# Fitting a helical minibinder to a RodZ-like domain

The site on the cytoskeleton protein RodZ-like C-terminal domain-containing protein from Roseomonas sp. TAS13 mixes exposed hydrophobic side chains with polar residues and arginines, spread over strands and loops. A binder must cover the greasy parts while accommodating nearby charges and hydrogen-bonding groups. All structures here are computed, and every binding outcome is a prediction drawn from them, not a measurement.

Target sequence: MIKRQDGQGRIVLRAAPGPGEGSWVQIRAKGASRPLLSRLLRPGETYTVPAGEGMTLTTGKADALEIIVDGQTSPFLAGRTNVVRDIPLDPDRLRNPAPAGG

Starting binder, 91 residues: SSEEEEREIKDRIIAASNSPEMAKFILKDIAEEKPEEARRKLLLLRRAVERAIKEEARRKRASKKVLRNLKIFHRFINEAIKEVEAELAAQ

Each trial mutates the reference, the best design so far, and is compared with it. Initially this is the starting binder, which meets the target through helices 1 and 2.

## Trial 1: E21R/E32Q

E21R/E32Q is predicted to render the binder less potent at binding the target. In the reference's helix 2, E21 rests against target V83 and E32 forms a salt bridge with target R28. The variant has no reliable pose. Removing two acids and adding a base may suit this arginine-bearing surface poorly, but the mutations cannot be judged separately.

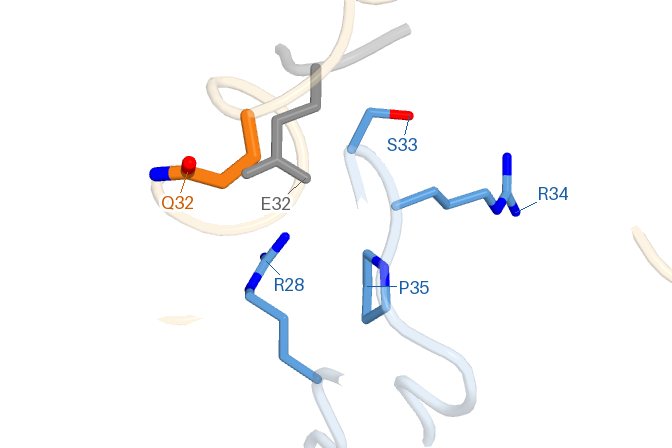
E32Q beside target R28, S33, R34 and P35, with the old side chain gray, the new one orange and target residues blue. Dashes in these pictures mark polar contacts in a single prediction; the discussion ignores those that don't recur across predictions.

## Trial 2: S19A/F25Y

The S19A/F25Y variant is expected to bind about as strongly as the reference. Binder loop residue 19 is peripheral in either form. In helix 2, F25 lies against target T58, V83 and R85, whereas tyrosine keeps the R85 contact and hydrogen-bonds to R85 and target Q26, the latter through backbone. Polar gains may offset lost packing. The reference stays.

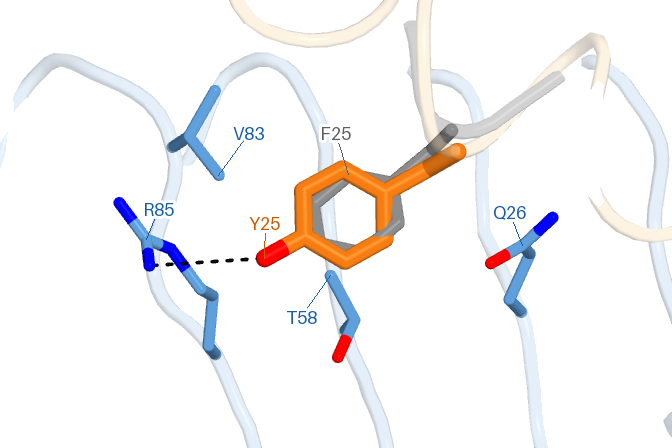
F25Y with target Q26, T58, V83 and R85.

## Trial 3: D29L/V66K

The D29L/V66K variant, modelled with the target, is seemingly a stronger binder. In helix 2, D29 hydrogen-bonds to target S38, while leucine instead packs against target Q26, whose methylene groups can support a nonpolar partner. Residue 66, in helix 4, has no stable target contact either way, so leucine is the likelier contributor, though unproven. Both mutations enter the reference.

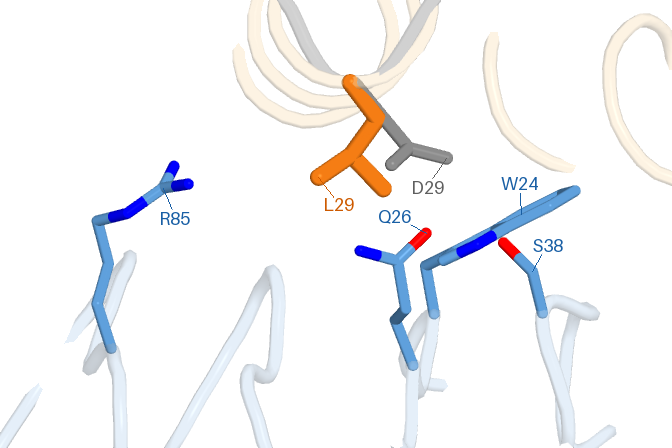
D29L near target W24, Q26, S38 and R85, with the old binder laid onto the new pose.

## Trial 4: N18K

N18K leaves the binder's predicted potency essentially unchanged. In helix 1, N18 now only grazes target E21. Lysine packs against that glutamate without forming a salt bridge, and solvent exposure may blunt the attraction between their charges. N18 is retained.

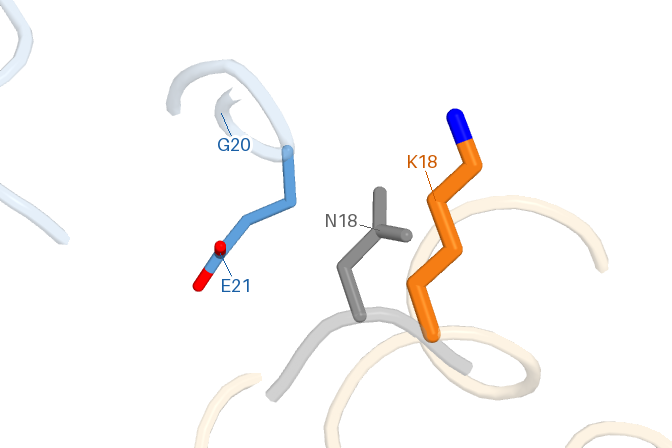
N18K beside target G20 and E21.

## Trial 5: I14V/E32Q

The I14V/E32Q variant is predicted to bind less strongly. In helix 1, valine keeps isoleucine's contact with target L40, but neighboring A15 loses its own, and binder R7 comes close to the like-charged target R42. E32, which pairs with target R85 in this reference, gives way to a glutamine that merely brushes target Q26 and R28. Either thinner packing or the missing salt bridge could be responsible, and neither mutation is kept.

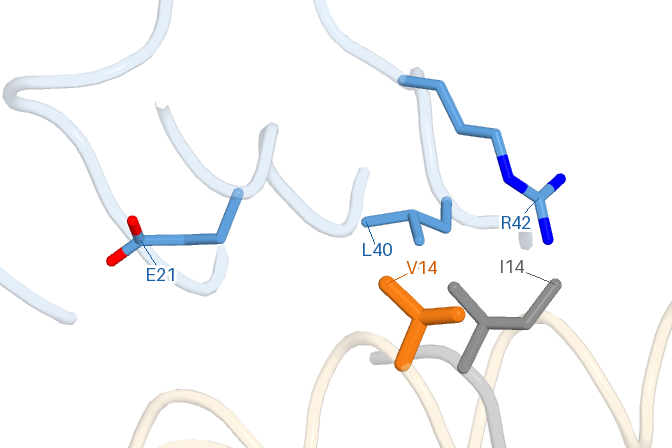
I14V with target E21, L40 and R42.

## Trial 6: I14W/F25D

Modelled with the target, the I14W/F25D variant is seemingly a much weaker binder, and its placement is uncertain. In the reference, I14 touches target L40 and F25 covers target W24, T58, T59, G60 and V83. Aspartate would put a charge on a patch that phenylalanine shields from water, while tryptophan may crowd L40. Either could disrupt docking.

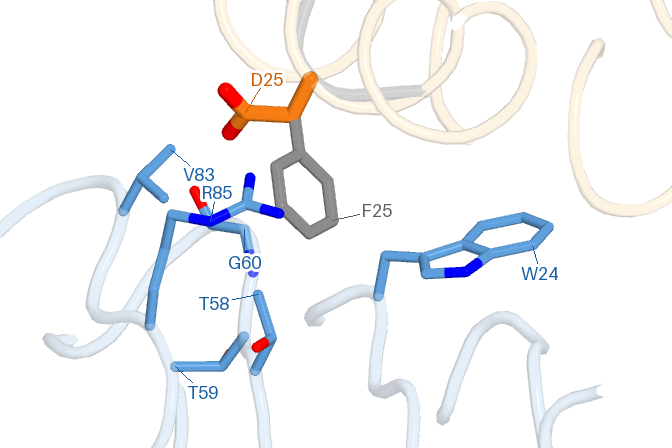
F25D near target W24, T58, T59, G60, V83 and R85, with the variant laid onto the earlier design's pose.

## Trial 7: L29S

L29S is predicted to render the binder far less potent. Serine scarcely reaches target Q26, where leucine packs, and the binder shifts. Binder F25 loses target T59 and G60, and binder A15 loses target L40. Binder E21 gains contact with target V83 and binder E32 pairs with target R28, evidently without compensating. Leucine's nonpolar bulk appears to help seat helix 2, and it stays.

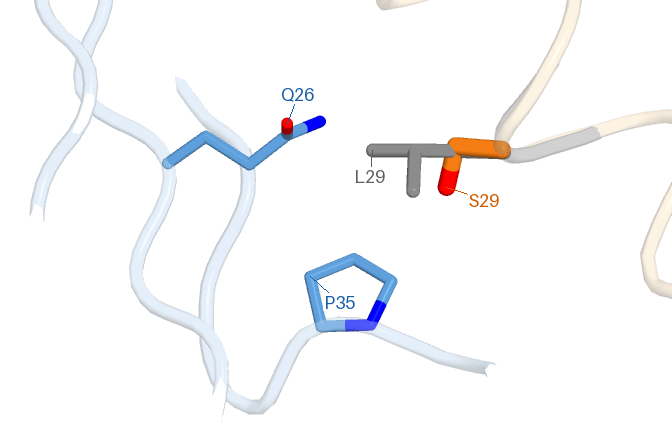
L29S near target Q26 and P35, with the old binder laid onto the new pose.

## Trial 8: R12I

The R12I variant is expected to bind much more strongly. Both side chains pack from helix 1 against target W24, and binder E8 now also rests on that tryptophan. Isoleucine offers the indole ring a compact hydrocarbon surface and removes a positive charge facing an arginine-rich site, and both effects may contribute. R12I is carried into the reference.

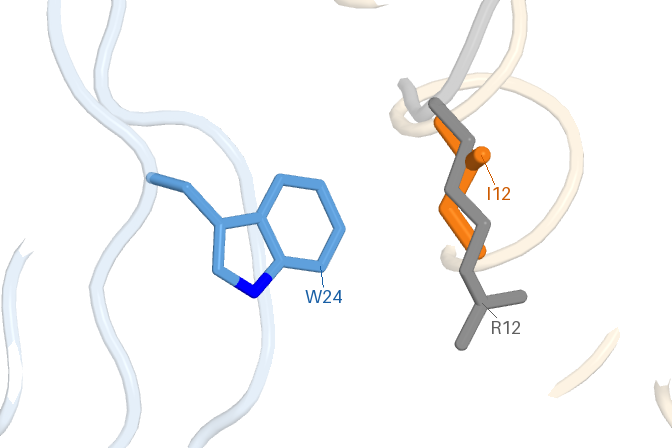
R12I against target W24.

## Trial 9: M22Q

The M22Q variant, modelled in the complex, is seemingly a much weaker binder. In helix 2, methionine packs on target W24 and G60. Glutamine hydrogen-bonds to the W24 backbone and touches target G60 and K61, but binder D11 loses its hydrogen bond to the target L40 backbone. Binder R7 also moves away from target R39. In this setting, the new bond apparently fails to repay the lost contacts, so the reference is unchanged.

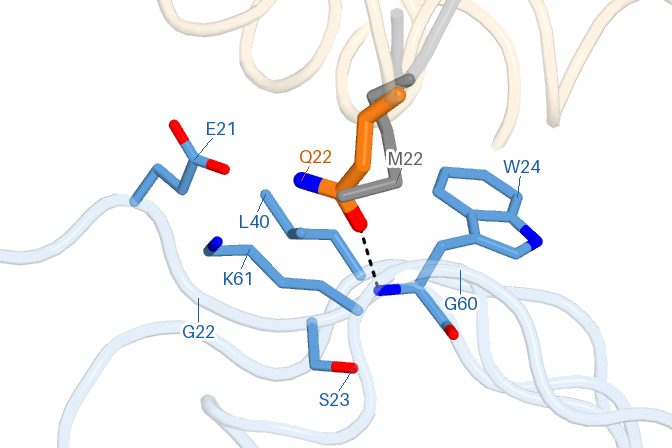
M22Q among target E21, G22, S23, W24, L40, G60 and K61.

## Trial 10: R7Y/E32P

R7Y/E32P renders the binder far less potent in the prediction, with no dependable pose. Tyrosine removes a helix 1 charge that sits near target R39, which might relieve repulsion. Proline, however, cannot replace E32's salt bridge to target R85 and tends to distort helices. That makes it the more plausible cause, though neither mutation is tested alone.

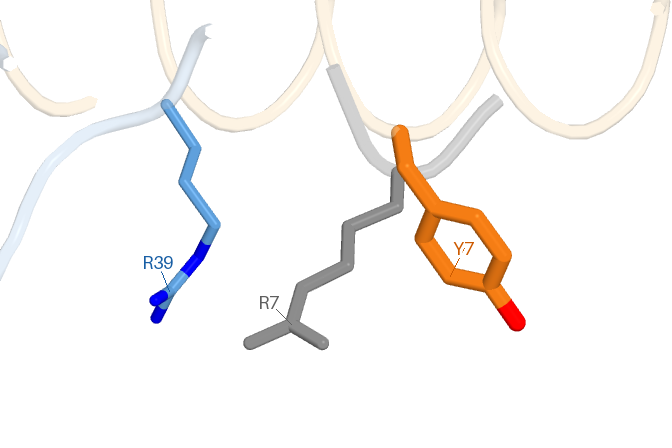
R7Y beside target R39.

## Trial 11: M22Q/F25L

The M22Q/F25L variant is predicted to bind more strongly. Q22 gives up methionine's packing on target W24, keeps target G60, and hydrogen-bonds to the backbones of both target G22 and W24. L25 covers only target T58 and V83, a smaller footprint than phenylalanine's, and binder E8 leaves W24.

This design differs from trial 9 only by F25L, so leucine is what makes the difference when Q22 is present. Its smaller size may let glutamine settle against the target backbone. Both mutations join the reference.

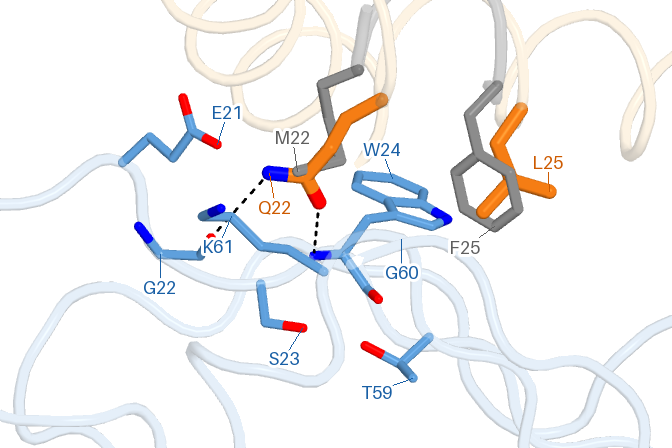
F25L and M22Q with target E21, G22, S23, W24, T59, G60 and K61.

## Trial 12: E8Y/K34D

The modelled E8Y/K34D variant is seemingly no different as a binder. In helix 1, tyrosine trades E8's contact with target S38 for packing on target W24. In a binder loop, aspartate loses K34's faint touch on target S33. Another ring beside W24 brings no evident net benefit in this pairing, and the reference stands.

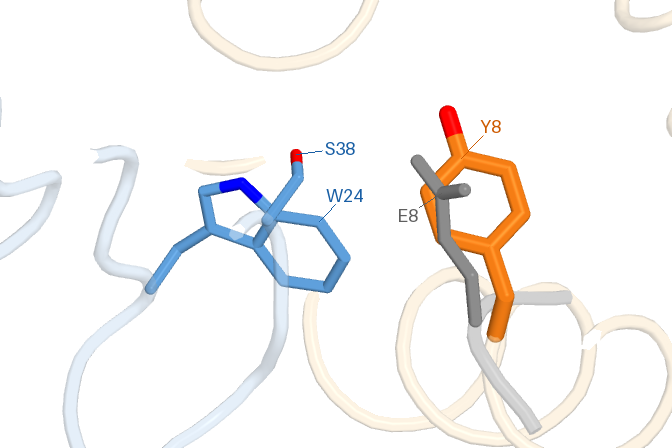
E8Y with target W24 and S38.

## Trial 13: E32Q/E37D

E32Q/E37D is expected to render the binder far less potent. Q32 loses the salt bridge to target R85, and in helix 3, D37 loses glutamate's marginal contact with target R34. Binder K28 and R7 now lie near target R85 and R42, respectively, placing like charges together. Binder A15 leaves target L40, and Q22 loses its bond to target G22. E32 is again a plausible anchor, though E37D may share the blame.

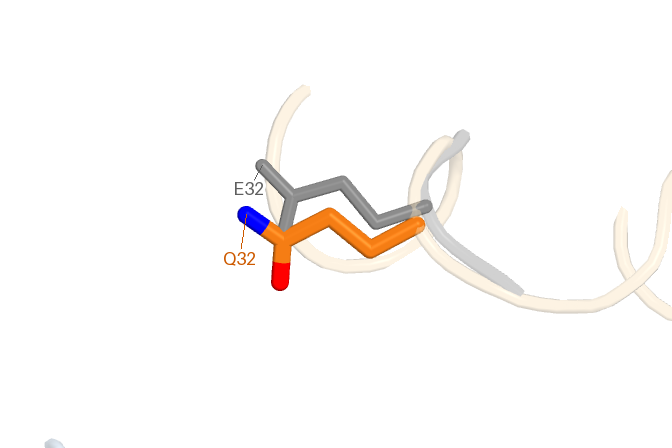
E32Q, with the old binder laid onto the new pose and no target residue close enough to be drawn.

## Trial 14: K28D

The K28D variant is expected to bind less strongly. K28, in helix 2, has no persistent target contact, and aspartate only skims target R85, without a salt bridge. Elsewhere, binder D11 and Q22 lose their hydrogen bonds to target L40 and G22, and binder A15 loses its packing on L40. The local contacts do not explain these distant losses. K28 stays.

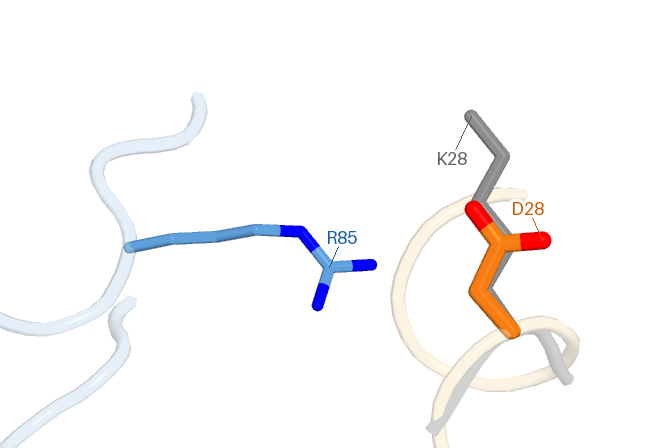
K28D near target R85.

## Trial 15: L25K/E37H

In the model, the L25K/E37H variant is seemingly a much weaker binder, lacking a trustworthy pose. Lysine introduces a charge where leucine covers target T58 and V83, and histidine replaces an acid at the fringe of target R34. Together with trial 6, this suggests that position 25 tolerates neither charge, although both trials include a second mutation.

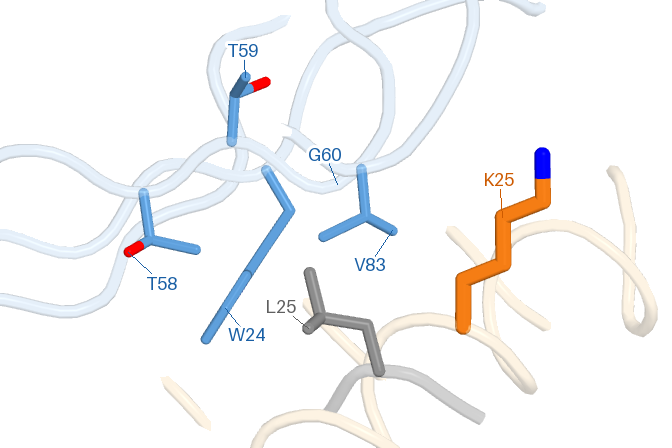
L25K with target W24, T58, T59, G60 and V83.

## Trial 16: N18S/E21Q

N18S/E21Q renders the binder neither more nor less potent in the prediction. S18 packs on target E21, which asparagine only grazes, and Q21 reaches target N82, whereas binder E21 has no lasting contact. Binder E8 gains a hydrogen bond to target S38, while binder D11 loses its salt bridge with target R42. These exchanges may cancel, and the reference is kept.

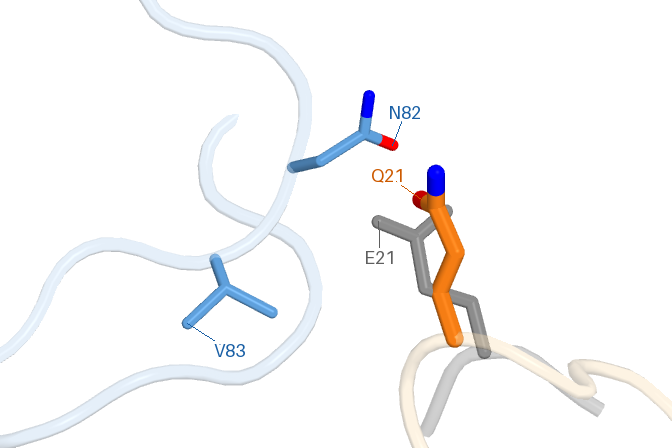
E21Q beside target N82 and V83.

## Trial 17: N18L/L29V

The N18L/L29V variant is predicted to bind much less strongly, and no convincing pose emerges. L18 adds a hydrophobic group near target E21. Valine is shorter than L29 and less suited to helices, so it may fail to preserve the packing on target Q26. That would agree with L29S, but N18L could also contribute. Neither mutation is adopted.

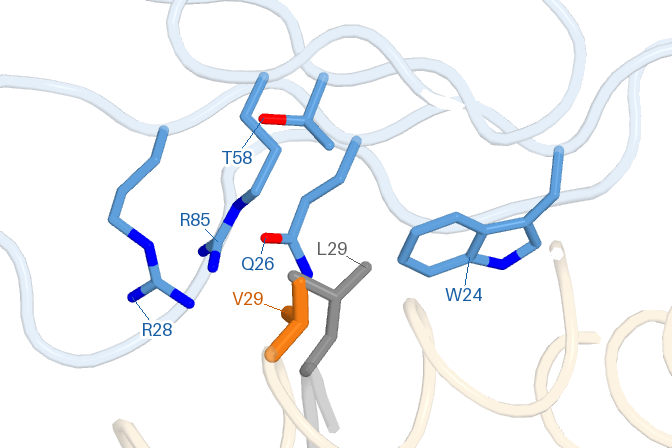
L29V with target W24, Q26, R28, T58 and R85.

## What the target wants

The best design is that of trial 11, carrying R12I/M22Q/F25L/D29L/V66K. Its interface is confidently modelled, and it is predicted to bind far more strongly than the starting binder.

Final sequence: SSEEEEREIKDIIIAASNSPEQAKLILKLIAEEKPEEARRKLLLLRRAVERAIKEEARRKRASKKKLRNLKIFHRFINEAIKEVEAELAAQ

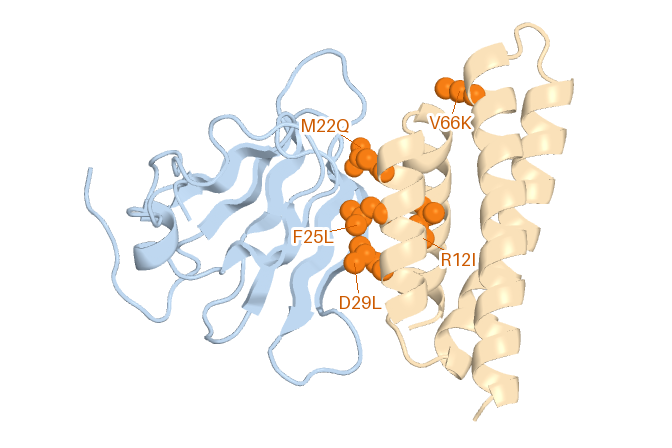
The whole final complex, with the target pale blue, the binder pale orange and side chains that differ from the start as orange spheres.

The predictions favor nonpolar cover for the target's exposed patches. Binder I12 and I26 lie on target W24, I14 and A15 on target L40, L25 on target T58 and V83, and L29 on target Q26. Isoleucine at 12 and leucine at 29 each have support from a single mutation.

Polar groups are favored where they have specific partners. Binder Q22 bonds to the backbone of target G22 and W24, but helps only in the variant with leucine at 25. Binder D11 packs on target W24 and L40, bonds to the L40 backbone and pairs with target R42, although that salt bridge appears replaceable. An acid at 32 pairs with target R85, and every variant lacking it fares worse, always with a second mutation present.

The predictions argue against a short side chain at 29, Q22 alongside F25, and aspartate at 28. Less directly, they discourage charge at 25 and proline at 32. Extra contacts at binder positions 8, 18 and 21 bring no clear predicted gain.